# Reading a nanobody interface on an XRE-family regulator

The nanobody covers a surface formed by two stretches of the target chain, each part helix and part loop, where polar and charged side chains lie beside leucines and isoleucines. The target is a Lactobacillus DNA-binding transcriptional regulator with an XRE-family helix-turn-helix domain. No experiment stands behind the structures or binding outcomes described here; all are computed predictions.

Target sequence: MKIGLKIKFYRTKNRLTQEQLGNQLLVSRKTISSWENDRSVPDLETLLKLSDIFNITLDYVLHQDITKTQNIKTQYYIGISSTH

Starting nanobody (VHH, 125 residues): QVQLQESGGGLVQAGGSLRLSCTTSGFSDGPFFDSWFRQAPGEEREFVGEISYRGSITRYADSVKGRFTISRDNAKNTFYLQMNSLKTEDTAVYYCARKDAGTGTGPSASDYDPWGQGTQVTVSS

Here is the predicted structure of the unmutated complex.
Amino acid sequence: MKIGLKIKFYRTKNRLTQEQLGNQLLVSRKTISSWENDRSVPDLETLLKLSDIFNITLDYVLHQDITKTQNIKTQYYIGISSTH
Amino acid sequence: QVQLQESGGGLVQAGGSLRLSCTTSGFSDGPFFDSWFRQAPGEEREFVGEISYRGSITRYADSVKGRFTISRDNAKNTFYLQMNSLKTEDTAVYYCARKDAGTGTGPSASDYDPWGQGTQVTVSS
């Protein structure tokens, strides 16, 4: 799962608008939208802040160690979406 | 059922320093911010500053920037307000409070639940 999709997923799970998340990070809503649509990538300092806001590990945000498990999860989620 | 309790208030001379503590207990289900507010007699509660759970995000009201610092020690379930260069206008009851990270925009007191009981800080000239 790309970083942009993870940011969107955890932002909406925590009931934050793009503007609200931007206010917490002192960036614009357009910057949040750019990250979520993979037009730009947050720097490491910002990823640390995102991990704090979302209460997840930085390692999980970066997907460094779980390629096999991630492929299985991605295929399952794609299957669910296509049936609806 | 999170509980918050302030301590460390007292009387201090202008130009002096004081450190407040807020001890937390109980369980929070999700991410949160912890904050300090203050209230002078006859005034509404004023936002002082906030800190994220892991401390990577801090914010301060303009009236206290450069003089006050918020920090936390999660091993002790405590966050702090270090107040330096105190002025008589800093005299107030200081409250700690918690908000869900997904709540509200900005420092409105209505976004916070629960609150501590308050601790008095008096700055004499």

Residues are numbered sequentially along each chain, not by an antibody scheme.

All three binding loops of the starting design touch the target. In CDR1, P31 rests on target I53 and F33 on target Q24. In CDR2, S52, R54 and S56 hydrogen-bond to target D52, I57 lies against target K49 and I53, and R59 reaches the backbone of target N23. In CDR3, the backbone of A101 bonds to target Q24, and T105 touches target Q20. Each step makes substitutions in the best design so far and is compared with it.

## CDR1 and CDR3 along target N14 to Q24

In terms of binding, is F33T an improvement or a regression over the starting design? A predicted regression. The ring of binder F33 lies against target Q24, whereas the threonine variant has no reliably modelled position on the target. A small, polar side chain probably cannot replace the broad face that phenylalanine offers a glutamine. F33 stays.

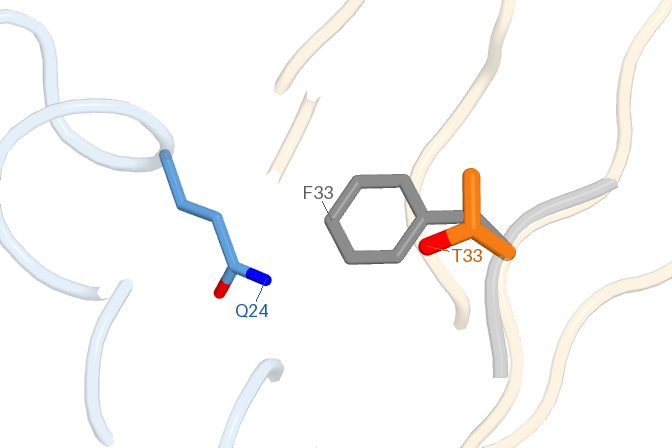
F33T beside target Q24, with the variant laid onto the earlier pose, the old side chain in gray, the new one in orange and target residues in blue. These views use one predicted model apiece and draw its polar contacts as dashes; the text follows the consensus of the predictions, so the two can differ.

Does G102R improve binding to the target? Yes, predicted binding improves, and this becomes the best design so far. Binder G102 only grazes target N14, R15 and L16. Arginine lies against target R15 and L16, and its backbone hydrogen-bonds to target Q20. Elsewhere, binder R59 gains a bond to the backbone of target Q24. The new positive charge sits close to that of target R15, but the added contacts seem to outweigh the repulsion.

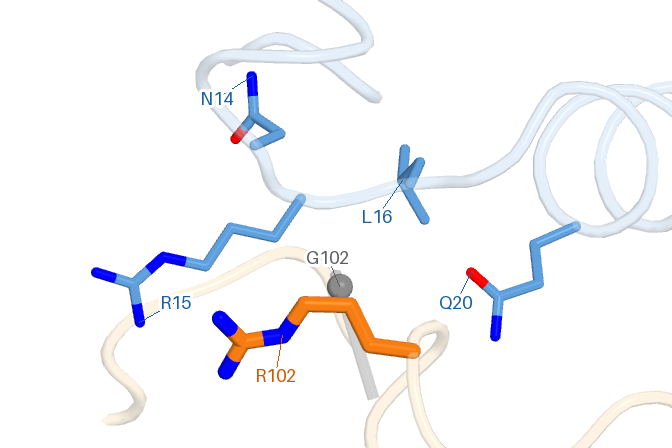
G102R with target N14, R15, L16 and Q20.

## CDR2 beside target D52

Is Y53S a gain-of-affinity substitution? No, it reduces predicted affinity, and the tyrosine is kept. Binder Y53 makes only glancing contact with target D52 and N55, yet the serine variant cannot be placed with confidence. Those light contacts do not explain the loss, though the ring may help support the loop's shape.

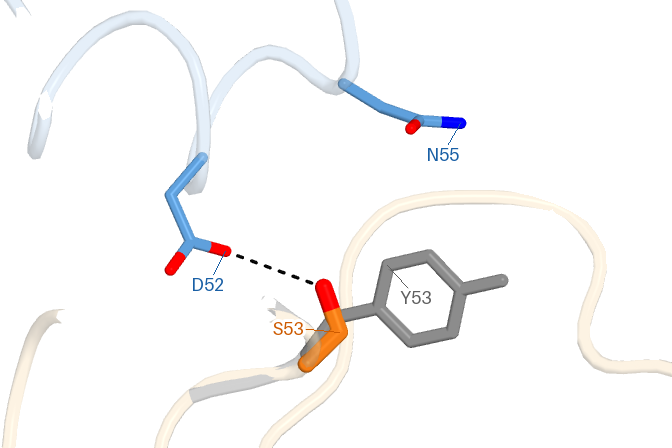
Y53S near target D52 and N55.

Is S56G + S110D an improvement or a regression over the best design so far? A large regression in predicted binding, so neither substitution is kept. Binder S56 touches target K49 and D52 and hydrogen-bonds to that aspartate through both backbone and side chain, while binder S110 has no lasting target contact. The variant's binding position is uncertain. Glycine removes a hydroxyl and loosens the backbone, making S56G the likelier cause, but this step does not separate the two.

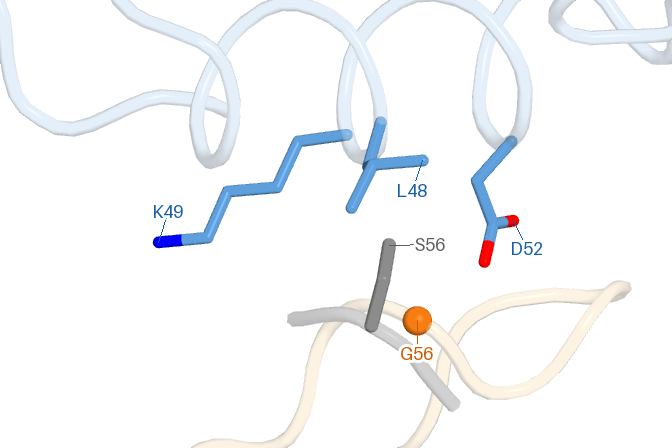
S56G with target L48, K49 and D52.

## CDR1 and CDR3 at target L16 and Q24

Does P31V + A101L improve binding to the target? Yes, the pair is predicted to bind better, and both substitutions are carried forward. Binder P31 touches target N14 and I53, while valine touches target N14 and L16. At binder position 101, alanine and leucine both rest on target Q24, but leucine offers more nonpolar surface. A closer fit at either site could account for the gain.

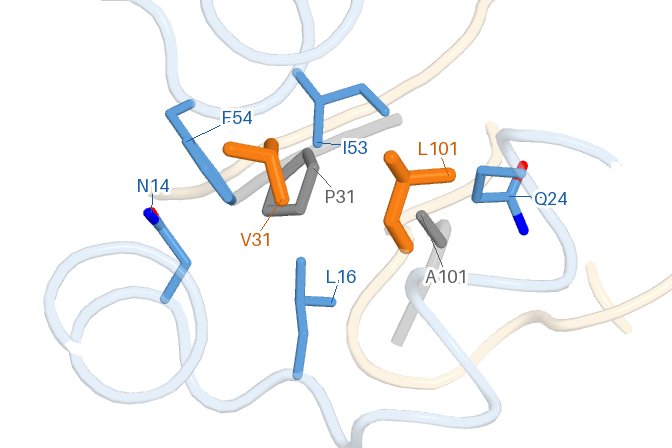
P31V + A101L among target N14, L16, Q24, I53 and F54.

## CDR2 from target D52 across to Q24

Is S52N a gain-of-affinity substitution? No, predicted affinity falls sharply, and serine stays. The hydroxyl of binder S52 hydrogen-bonds to target D52, and with asparagine no dependable complex emerges. Asparagine can also donate hydrogen bonds, so the trouble is probably its greater size and different geometry.

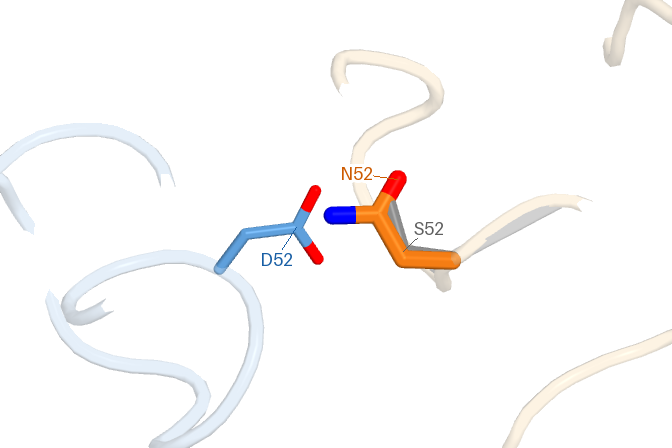
S52N laid onto the earlier pose beside target D52.

For binding, is I57E + R59I an improvement or a regression? A large predicted regression, and the pair is dropped. Binder I57 lies on target K49 and I53, while binder R59 rests on target Q24 and bonds to the backbone of target N23 and Q24. The variant has no well-defined placement. Glutamate might suit the lysine but brings charge to a nonpolar isoleucine, and the new side chain at binder position 59 cannot hydrogen-bond. Either change, or both, could be responsible.

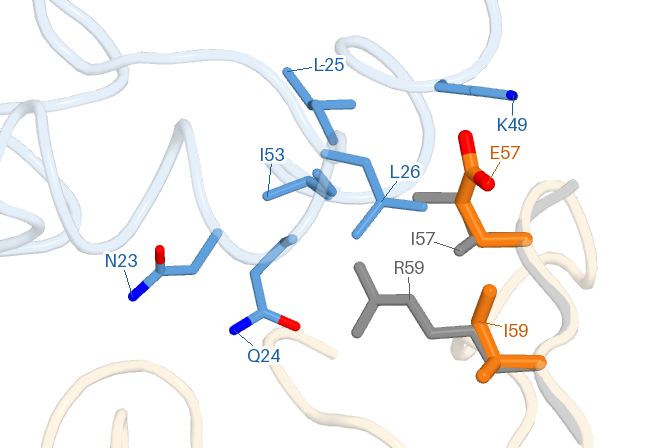
I57E + R59I laid onto the earlier pose, with target N23 to L26, K49 and I53.

Does R59V improve binding to the target? No, it makes predicted binding worse, so arginine remains. Valine keeps none of the arginine's steady contacts with target N23 and Q24, and binder F33 also loses its contact with target Q24. Valine appears too short to cross the gap, and its side chain has no donor for a backbone carbonyl.

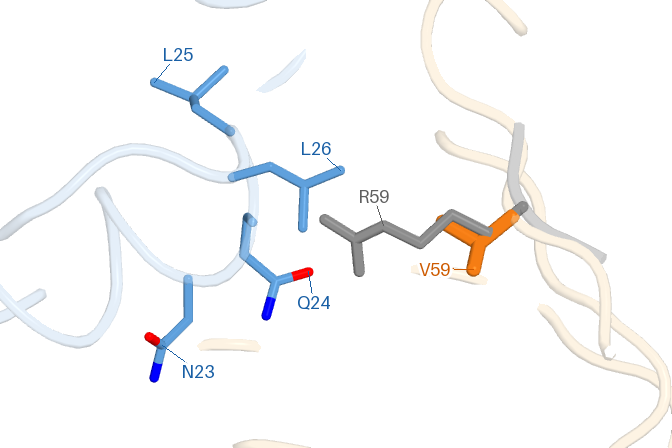
R59V facing target N23, Q24, L25 and L26.

## CDR1 beside target N14

Does V31W bring a gain in affinity? No, it greatly reduces computed affinity and is set aside. Binder V31 fits against target N14 and L16, but the tryptophan variant cannot be positioned reliably. A site that accepts proline and valine may simply lack room for a double ring.

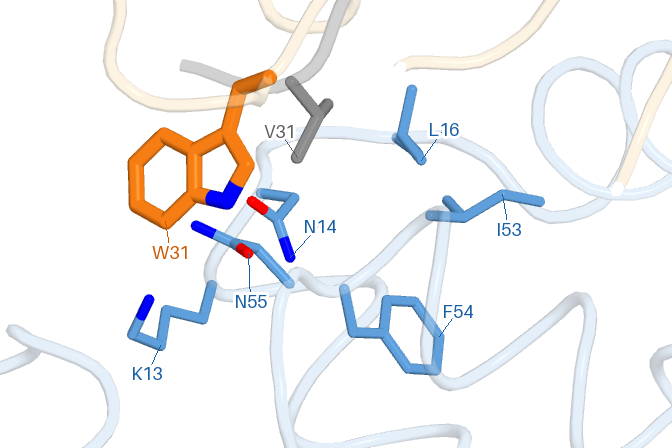
V31W with target K13, N14, L16 and I53 to N55.

## CDR2 and its hydrogen bonds

Is R59S an improvement or a regression over the best design so far? A large regression in predicted binding, and R59 is retained. Serine makes no steady target contact where arginine bonds to the backbone of target N23 and Q24. Binder T105 gains a contact with target Q20, but binder V31 leaves target L16, and binder Y53 loses a backbone bond to target D52. Polarity without reach seems insufficient here.

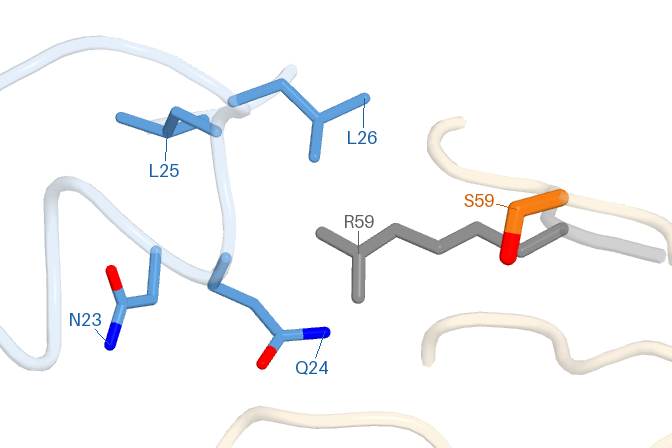
R59S facing target N23 to L26.

Does S52M + G55E improve binding to the target? No, it makes predicted binding far worse, and both are discarded. The side chain of binder S52 and the backbone of binder G55 each bond to target D52, and the variant yields no trustworthy arrangement. Methionine replaces a hydroxyl with bulk, while glutamate brings negative charge toward an aspartate and restricts the backbone. Both are plausible costs, and their shares are unknown.

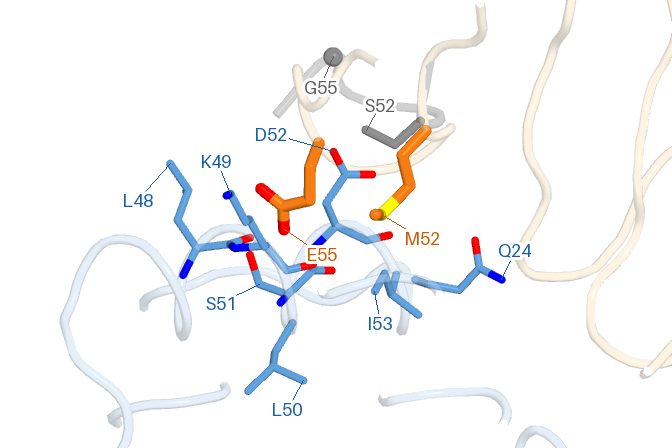
S52M + G55E laid onto the earlier pose, with target Q24 and L48 to I53.

## CDR1 at target N14 and CDR3 at target N23

Is V31P + T105V a gain-of-affinity pair? Yes, predicted affinity improves greatly, making this the best design so far. Proline returns to binder position 31 and touches target N14 and L16, as valine does. Binder T105 only brushes target Q20, N23 and Q24, whereas V105 settles against target N23 and bonds through its backbone to target Q24. Binder R54 loses its bond to the backbone of target S51. Exchanging threonine's hydroxyl for a methyl may seat CDR3 more closely, and proline may stiffen CDR1, but the credit belongs to the pair.

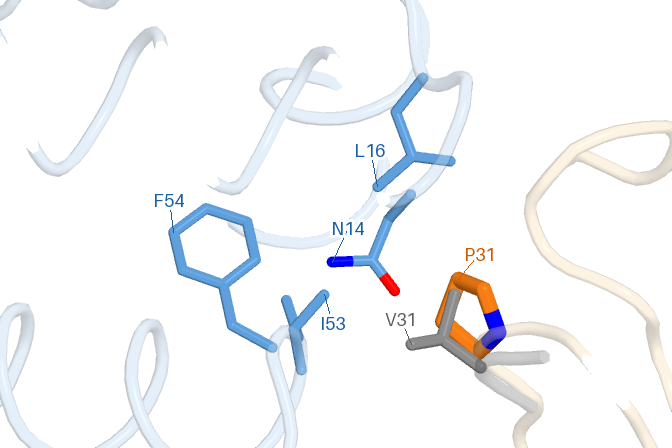
V31P with target N14, L16, I53 and F54.

## The loops around target D52 and Q24

In terms of binding, is G55Y + V105Q an improvement or a regression? A large predicted regression, and neither is adopted. Binder G55 gives target D52 a backbone bond, and binder V105 contacts target N23 and Q24. With both replaced, the nanobody's placement becomes doubtful. Tyrosine may crowd or strain the CDR2 turn, and the longer, polar glutamine may fit less well than valine.

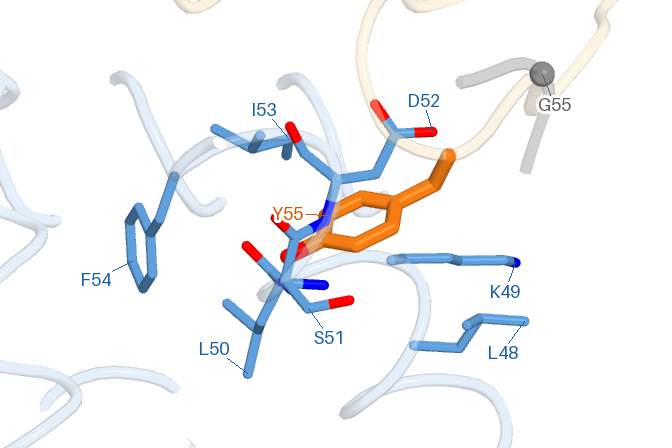
G55Y laid onto the earlier pose beside target L48 to F54.

Does R59E + L101W improve binding to the target? No, modelled binding is far worse, and the best design so far stands. Binder R59 now lies on target Q24 and L26 and bonds to the backbone of that glutamine, while binder L101 touches target Q24 and I53. No convincing complex is found for the variant. Glutamate cannot donate arginine's hydrogen bond, and tryptophan may be too bulky, though it is never tried alone at this position.

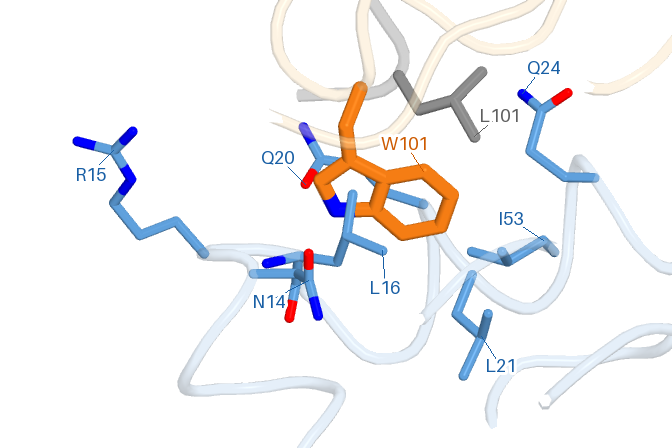
L101W laid onto the earlier pose, with target residues including L16, Q20, L21, Q24 and I53.

Is R54I + V105L a gain-of-affinity pair? No, it strongly reduces predicted affinity and is not kept. Binder I54 preserves the arginine's backbone bond and packing with target D52, but loses all contact with target N55 and the bond to the backbone of target I56. Binder L105 keeps valine's contacts and adds target Q20, and binder R102 gains target N14. The lost arginine bonds are the likelier explanation, although a cost from leucine cannot be excluded.

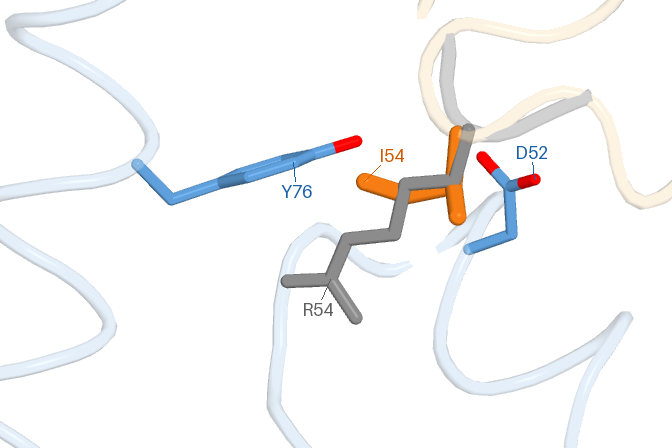
R54I with target D52 and Y76, the old binder laid onto the new pose.

Is F33D + S56K an improvement or a regression over the best design so far? A large regression in computed binding, so both original residues stay. Binder F33 spans target Q24 and I53, and binder S56 tucks against target L48, K49 and D52 while bonding to the aspartate. Where the variant would sit is unclear. Aspartate puts charge where a ring meets nonpolar surface. Lysine could attract target D52, but it is much longer than serine and may be repelled by target K49.

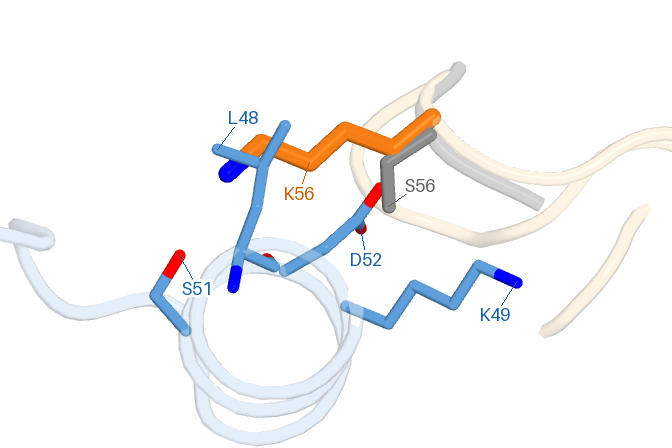
S56K laid onto the earlier pose, with target L48, K49, S51 and D52.

Does R54S improve binding to the target? No, it makes predicted binding far worse, and arginine is kept. Binder R54 lies along target D52 and N55, hydrogen-bonds to both, and reaches the backbone of target I56. The serine variant has no secure placement. This single substitution supports the inference that the site needs arginine's length and hydrogen-bond donors together, a combination that neither serine nor isoleucine offers.

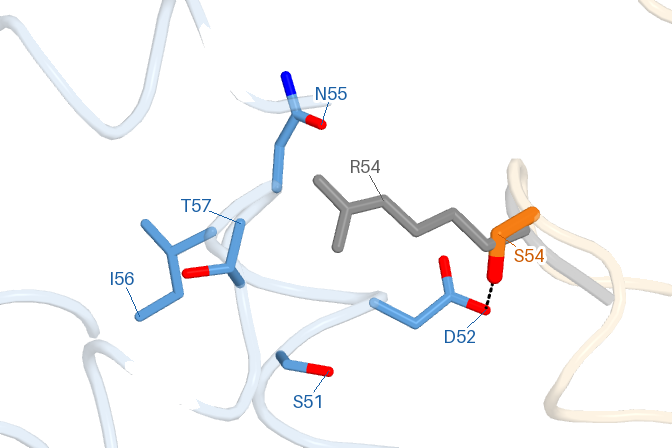
R54S with target S51, D52, N55, I56 and T57.

## The whole interface

The best design overall carries A101L + G102R + T105V, all in CDR3, with position 31 back at its starting proline. It is predicted to bind far better than the starting design, and its interface is modelled with confidence.

Final sequence: QVQLQESGGGLVQAGGSLRLSCTTSGFSDGPFFDSWFRQAPGEEREFVGEISYRGSITRYADSVKGRFTISRDNAKNTFYLQMNSLKTEDTAVYYCARKDLRTGVGPSASDYDPWGQGTQVTVSS

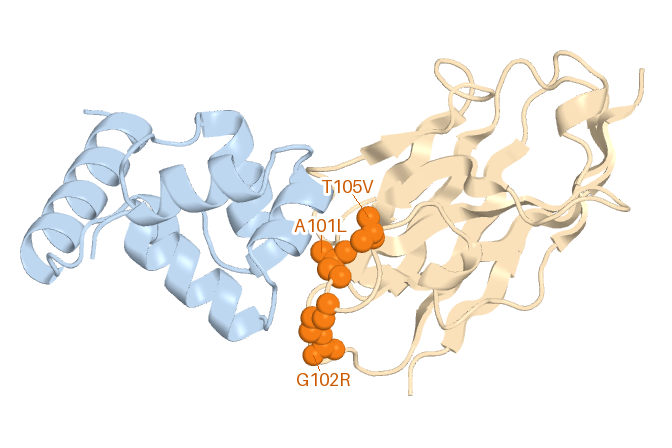
The final complex, with the target in pale blue, the binder in pale orange and the side chains that differ from the start as orange spheres.

The predictions favor a binder that surrounds target D52 with hydrogen bonds, supplied by the hydroxyls of binder S52 and S56 and the backbone of binder residues 53 to 56. They favor keeping both serines, along with Y53 and G55. On either side, they prefer long arginines that reach the target's main chain: binder R54 toward target I56, and binder R59 toward target Q24.

Around target Q24 and I53, the preferred side chains are largely nonpolar. Binder F33 and L101 touch both, binder I57 covers target K49 and I53, and binder V105 meets target N23. A compact residue at binder position 31 suits target N14 and L16, and arginine at binder position 102 is favored over glycine despite the nearby target R15. The final model also shows binder D29 in a salt bridge with target R15 and binder K99 bonding to target Q24, though no step tests either.

For predicted affinity, the changes to avoid are shortening either CDR2 arginine, adding bulk or charge at the small CDR2 positions, placing a large ring at binder position 31, and trading the rings of binder F33 or Y53 for small polar groups.